The target is a NIPSNAP domain-containing protein.

Target sequence: MPVIFEVLQYTLKKGTGHQFHSVMLNESIPLHVECGLKVVNFGNSLDNSDKYFLIRSFSDIGTMEQKLESFYASDKWRNGPRTAIVSMIEESHRVLLDEFNF

Starting minibinder sequence: SLPSEEEVRRALAKFKDKKFKALVMAILRAAREPGKEEKVRELIRQAFEEIRKMPKSEQQPATSFLLRFASDVLD

Folding the sequences together gives this model.
Amino acid sequence: MPVIFEVLQYTLKKGTGHQFHSVMLNESIPLHVECGLKVVNFGNSLDNSDKYFLIRSFSDIGTMEQKLESFYASDKWRNGPRTAIVSMIEESHRVLLDEFNF
Amino acid sequence: SLPSEEEVRRALAKFKDKKFKALVMAILRAAREPGKEEKVRELIRQAFEEIRKMPKSEQQPATSFLLRFASDVLD
Repeated sequence: MPVIFEVLQYTLKKGTGHQFHSVMLNESIPLHVECGLKVVNFGNSLDNSDKYFLIRSFSDIGTMEQKLESFYASDKWRNGPRTAIVSMIEESHRVLLDEFNF
Repeated sequence: SLPSEEEVRRALAKFKDKKFKALVMAILRAAREPGKEEKVRELIRQAFEEIRKMPKSEQQPATSFLLRFASDVLD
């Protein structure tokens, strides 16, 4: 069945890439799964730890918008990793794909 | 469809943490039972908590495994 993939690229504050990854591993990724979001992959860029990617999947764009709105509005996000994550992101770019093949 | 217990045990062989492996097997068994969706999610939460107790070098591969596994069992 067709799914959509959201590919996020973050430019992080200089020197924060490993700290950002620690917050992702320990807090954000587990919270995504708890909240029913599917994470495909995540990590620091191989050539610059202050560049970071996050790939998530959804059944369609409407579901993506609904689930992301609920997730980022949730108390678990806002009282959990939000402050740390937002403080380290300088830029965020998004590409949406309707197929994702390796 | 869900992977077999033997397939999952083989995939878990590279991990040393016995509690993590037991949690993954418990998730699989709960996922086979109708009406156990809340139990499955709780066990997944416990598995992430166990990963946090691992040496840092083991956390990334365990998290990657659990992400793929959770996608299979929650689908």

All structures and mutation effects below are inferred from computational predictions, with nothing measured in the lab.

## R52K

Is the R52K mutant predicted to outperform the starting design at binding? No, they perform alike. In binder helix 3, R52 rests against target N26. Lysine keeps that contact and adds a hydrogen bond to the N26 backbone, while binder R45 loses its salt bridge to target E34. The starting design remains the reference, the best design so far, on which each new mutant is built.

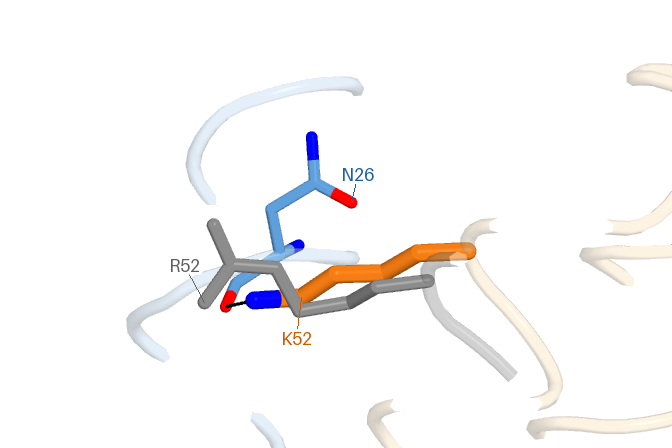
R52K beside target N26, with the old side chain in gray, the new one in orange and target residues in blue. Throughout, dashed lines are the polar contacts of just the one model drawn; the text goes by what most predictions agree on, which may be fewer bonds.

## F48M

Can you order F48M without worrying about losing binding? No, predicted binding drops. The F48 ring in binder helix 3 lies against target P30 and V33, whereas methionine cannot be placed reliably. It is still hydrophobic, but a flexible chain may be a poor substitute for a broad, rigid ring.

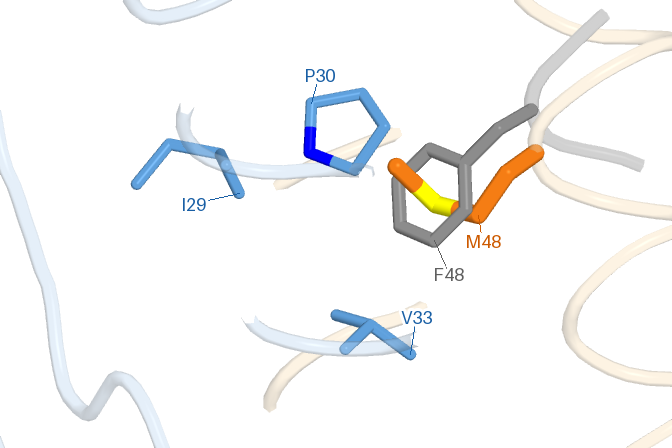
F48M with target I29, P30 and V33.

## S64L

What should S64L do to target engagement? Engagement is predicted to strengthen. S64, in binder helix 4, has no consistent partner, but leucine reaches target N41 and F42. Binder Q60 also gains a hydrogen bond to the F42 backbone. A larger nonpolar side chain plausibly covers surface that serine leaves exposed. S64L joins the reference.

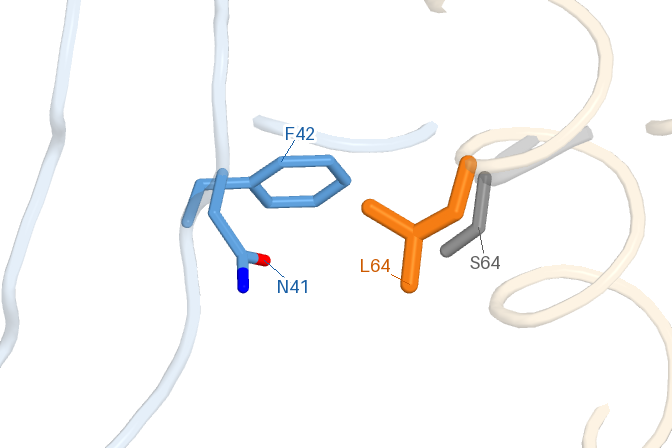
S64L with target N41 and F42.

## S71Y

Does S71Y beat the new reference in predicted binding? No, they come out about even. In binder helix 4, S71 only grazes target K38. Tyrosine spreads across target V33, L37, K38 and V39 and hydrogen-bonds to the backbones of L37 and V39. The contacts don't explain why this brings no gain, and serine stays.

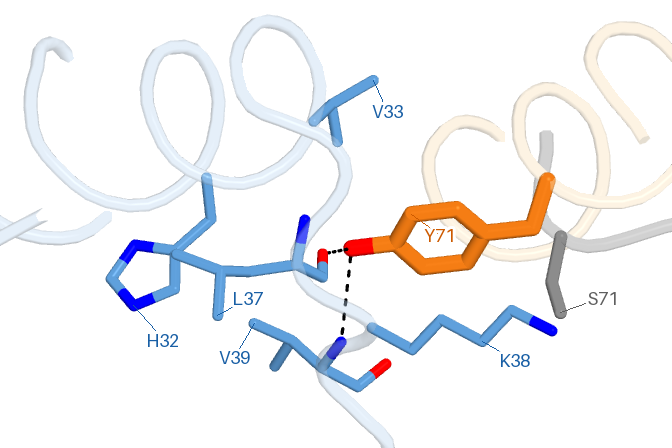
S71Y with target H32, V33, L37, K38 and V39.

## T63Q

Is T63Q safe to order? No, binding is expected to fall sharply. T63, in binder helix 4, nestles against target L25 and F42, and its replacement has no dependable modelled position. Threonine's compact shape and methyl group probably suit this hydrophobic patch better than a longer chain ending in a polar amide.

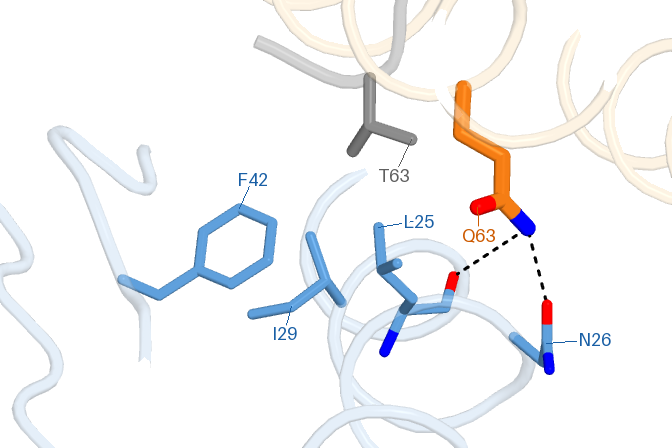
T63Q with target L25, N26, I29 and F42.

## F48V

How is F48V predicted to affect engagement? It probably weakens it greatly. Valine's placement is uncertain where the binder's phenylalanine meets target P30 and V33. It may be too short to span the gap, and its branch next to the backbone is less comfortable in a helix.

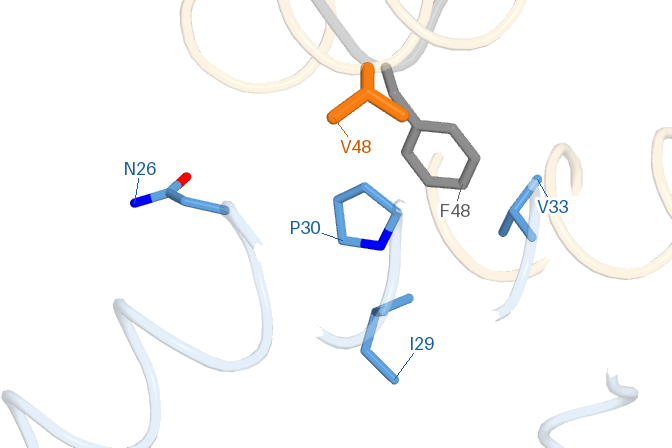
F48V with target N26, I29, P30 and V33.

## R52H

Should R52H bind better than the reference? No, it is predicted to underperform. In the current reference, binder R52 both touches target N26 and hydrogen-bonds to its backbone. Histidine keeps the contact but loses the bond. Its shorter, stiffer side chain may fit less well, though the bond alone is a doubtful explanation, since gaining it with R52K left the starting design no better off.

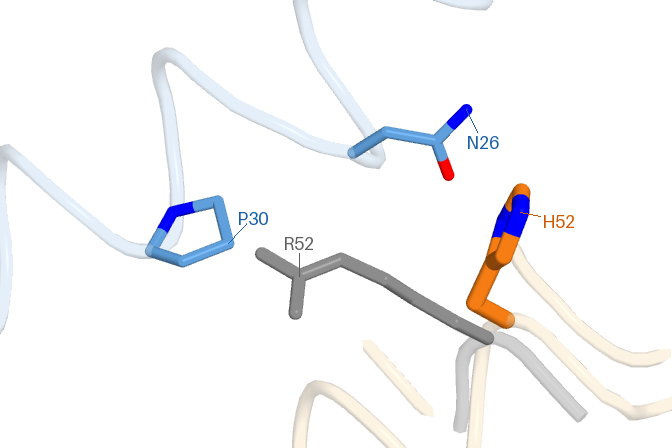
R52H with target N26 and P30.

## R52P

Can you swap in R52P and keep binding? No, the prediction is a steep drop. Arginine's contact and hydrogen bond with target N26 give way to an unresolved arrangement. Proline lacks a backbone amide hydrogen and restricts the chain's geometry, so it may distort binder helix 3.

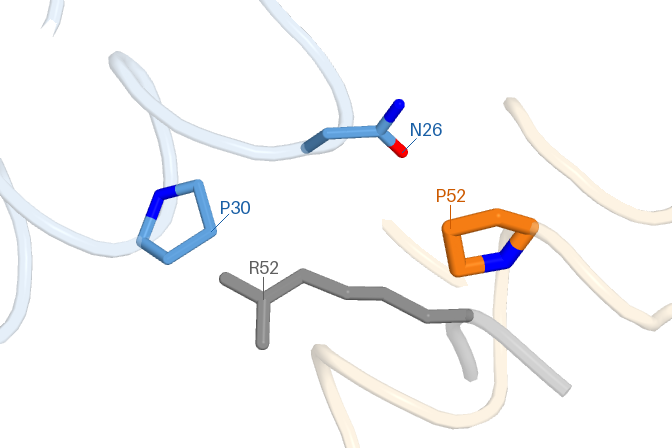
R52P with target N26 and P30.

## F48I

What follows for engagement from F48I? It is expected to be much weaker. Isoleucine finds no clear position in place of the binder ring that covers target P30 and V33. Like methionine and valine, it is nonpolar, which suggests that this spot depends on size and shape as well as hydrophobicity.

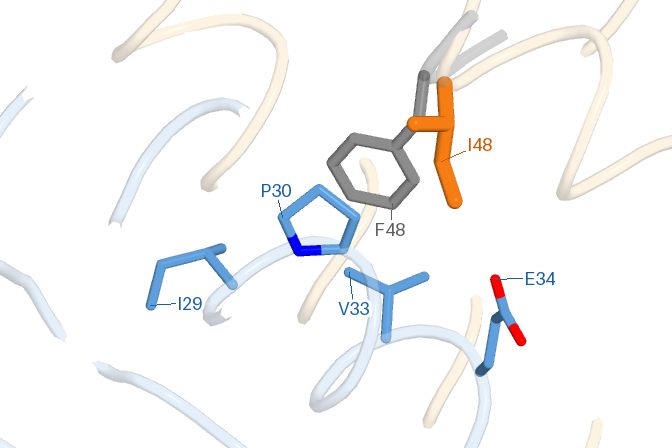
F48I with target I29, P30, V33 and E34.

## L67Y

Does L67Y outperform the reference in modelled binding? No, it falls far behind. L67, in binder helix 4, sits among target I29, V39 and F42, and tyrosine cannot be confidently positioned there. Its ring may crowd this hydrophobic site while pushing a polar hydroxyl into it.

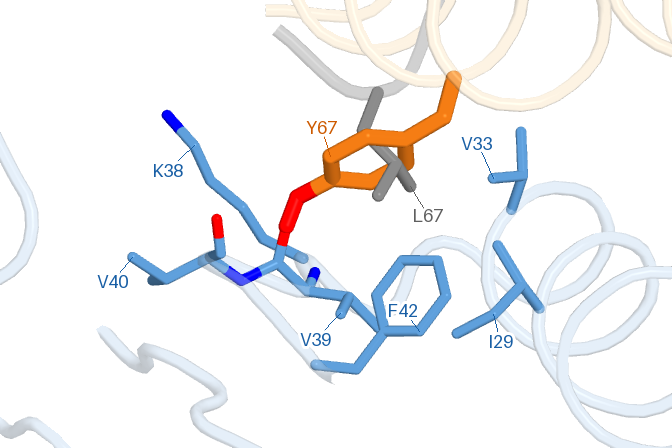
L67Y with target I29, V33, K38, V39, V40 and F42.

## S71A

Could you order S71A without giving up binding? Yes, predicted binding holds steady. Alanine turns serine's glancing touch on target K38 into a firmer contact, while the salt bridge from binder R45 to target E34 disappears. With tyrosine also tolerated, this position looks permissive. The reference keeps S71.

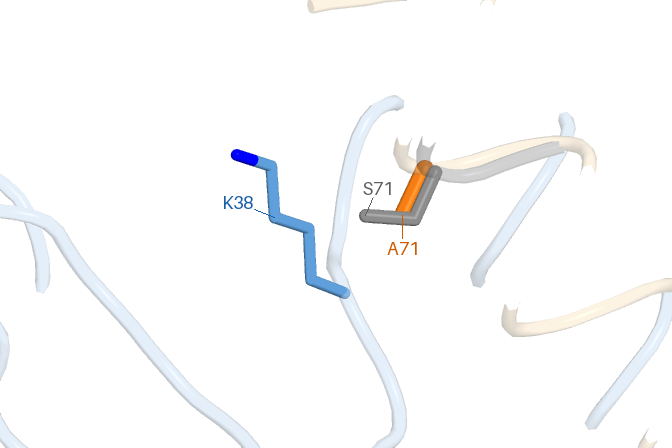
S71A with target K38.

## R52K on the S64L background

What does R52K do to engagement once S64L is present? It is predicted to strengthen it. Like arginine, lysine touches target N26 and hydrogen-bonds to its backbone, and binder R45 again loses its salt bridge to target E34. These contacts don't account for the gain. The same mutation is neutral in the starting design, so its effect may depend on the surrounding sequence. R52K+S64L becomes the reference.

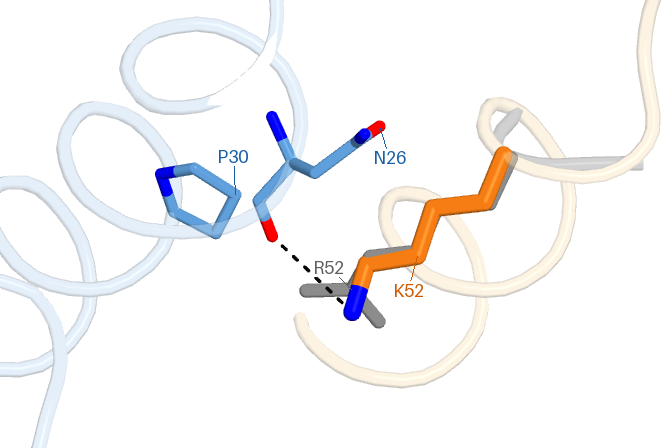
R52K with target N26 and P30.

## Q59I

Is Q59I expected to bind better than this reference? No, about the same. Q59, in binder helix 4, brushes target L25 and N26, and isoleucine skims only N26. Binder Q60 trades its contact and backbone hydrogen bond with target F42 for contact with target L25, while binder K52 loses its bond to the target N26 backbone. The interface seems to absorb this reshuffle, and Q59 stays.

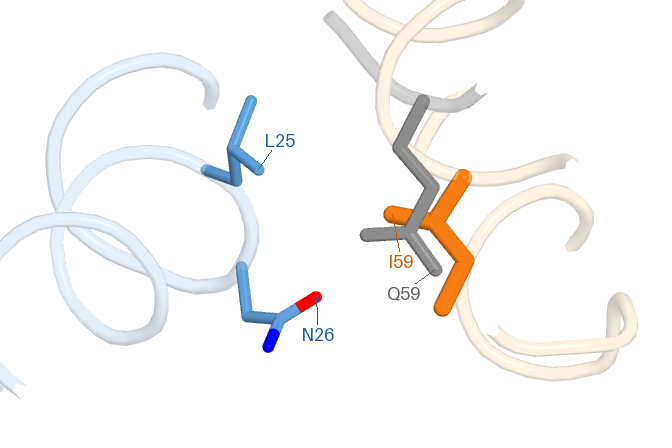
Q59I with target L25 and N26.

## F48Q

Can F48Q go in without costing binding? No, a large loss is predicted. Glutamine has no settled placement where the binder's ring meets target P30 and V33. Those nonpolar side chains offer an amide no hydrogen-bond partner, so polarity probably adds to the cost of losing the ring.

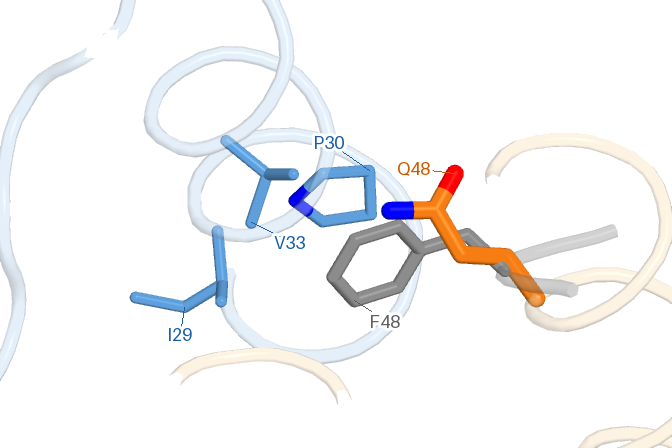
F48Q with target I29, P30 and V33.

## R41K

What is the expected effect of R41K on engagement? Probably none. At this position in binder helix 3, neither arginine nor lysine keeps a lasting contact with the target. The mutation also preserves the positive charge, so there is presumably little to disturb. The reference keeps R41.

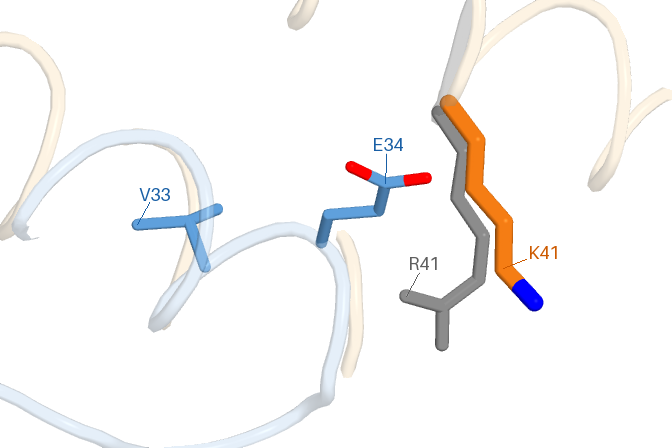
R41K with target V33 and E34.

## K56Y

Does K56Y improve on the reference's predicted binding? No, the two are comparable. K56, in binder helix 4, makes only faint contact with target S22. Tyrosine instead leans against target H18 and hydrogen-bonds to it. As with S71Y, a richer set of contacts brings no clear benefit, and the mutation is not carried forward.

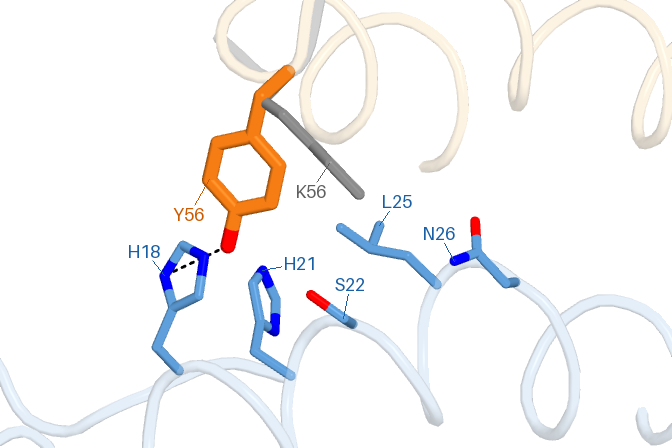
K56Y with target H18, H21, S22, L25 and N26.

## F48G

Is F48G a safe order? No, modelled binding falls steeply. Glycine removes the binder side chain that covers target P30 and V33, and the resulting geometry is uncertain. It likely leaves a gap at the interface and may also loosen helix 3.

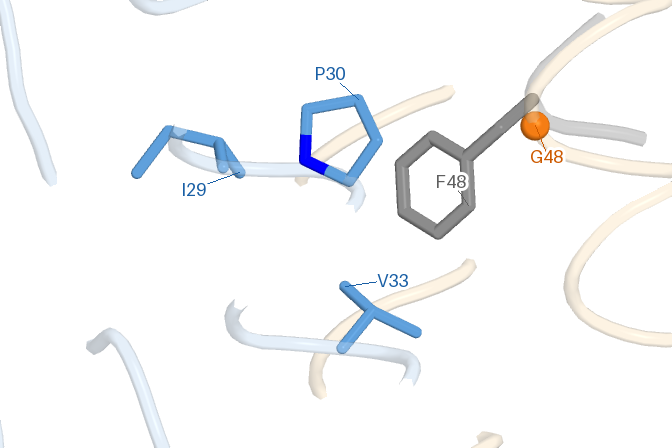
F48G with target I29, P30 and V33.

## L67A

How should engagement respond to L67A? It is predicted to become much stronger. Leucine presses against target I29, V39 and F42, while alanine only lightly meets target I29, V33 and V39.

The new contacts appear elsewhere. Binder R41 and R68 hydrogen-bond to the backbones of target E34 and V40, respectively, and binder D75 settles against target K38, although binder K52 loses its bond to the target N26 backbone. Leucine may act as a wedge, with alanine letting the helices seat more closely. That would also fit the poor showing of the bulkier tyrosine. L67A is kept.

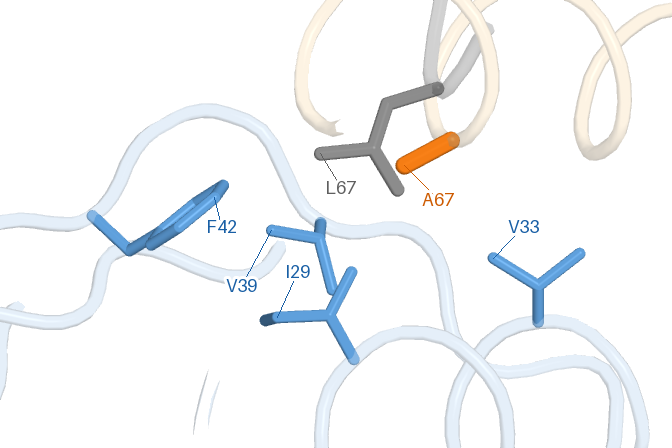
L67A with target I29, V33, V39 and F42.

## The resulting design

The top-ranked mutant is R52K+S64L+L67A, with a confidently modelled interface and far better predicted binding than the starting design.

Final sequence: SLPSEEEVRRALAKFKDKKFKALVMAILRAAREPGKEEKVRELIRQAFEEIKKMPKSEQQPATLFLARFASDVLD

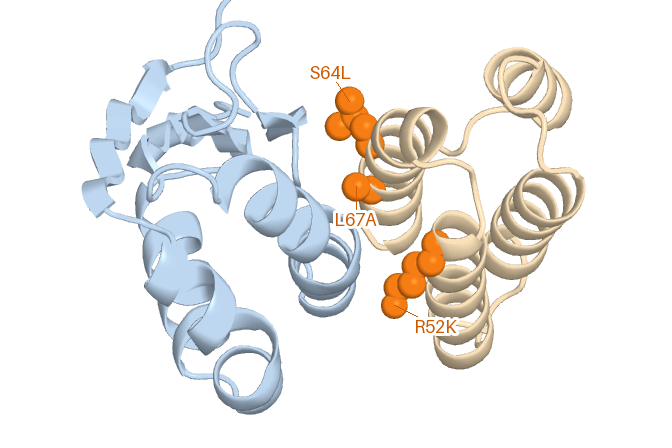
The whole final complex, with the target in pale blue, the binder in pale orange and the side chains changed by R52K+S64L+L67A as orange spheres.

## What this target wants

The predictions favor a binder whose helices 3 and 4 fit snugly over a mostly hydrophobic surface. Binder F48 covers target P30 and V33, and every replacement tried does worse, though no other aromatic is among them. Compact T63 meets target L25, I29 and F42, and nonpolar L64 reaches target N41 and F42. At binder position 67, small alanine is strongly preferred to leucine or tyrosine.

Polar contacts surround this core. Binder R41, Q60 and R68 hydrogen-bond to the target backbone at E34, F42 and V40, respectively, and binder D75 forms a salt bridge with target K38. Beside target N26, binder position 52 favors a long, flexible, positively charged side chain, with lysine ahead once L64 is present.

The predictions argue against removing the ring at binder position 48, or placing histidine or proline at 52, glutamine at 63 or bulk at 67. The mutations tried at 41, 56, 59 and 71 change little, even where they add contacts. The fit of the core appears to matter most, and improving it can take a larger side chain at one position and a smaller one a helical turn away.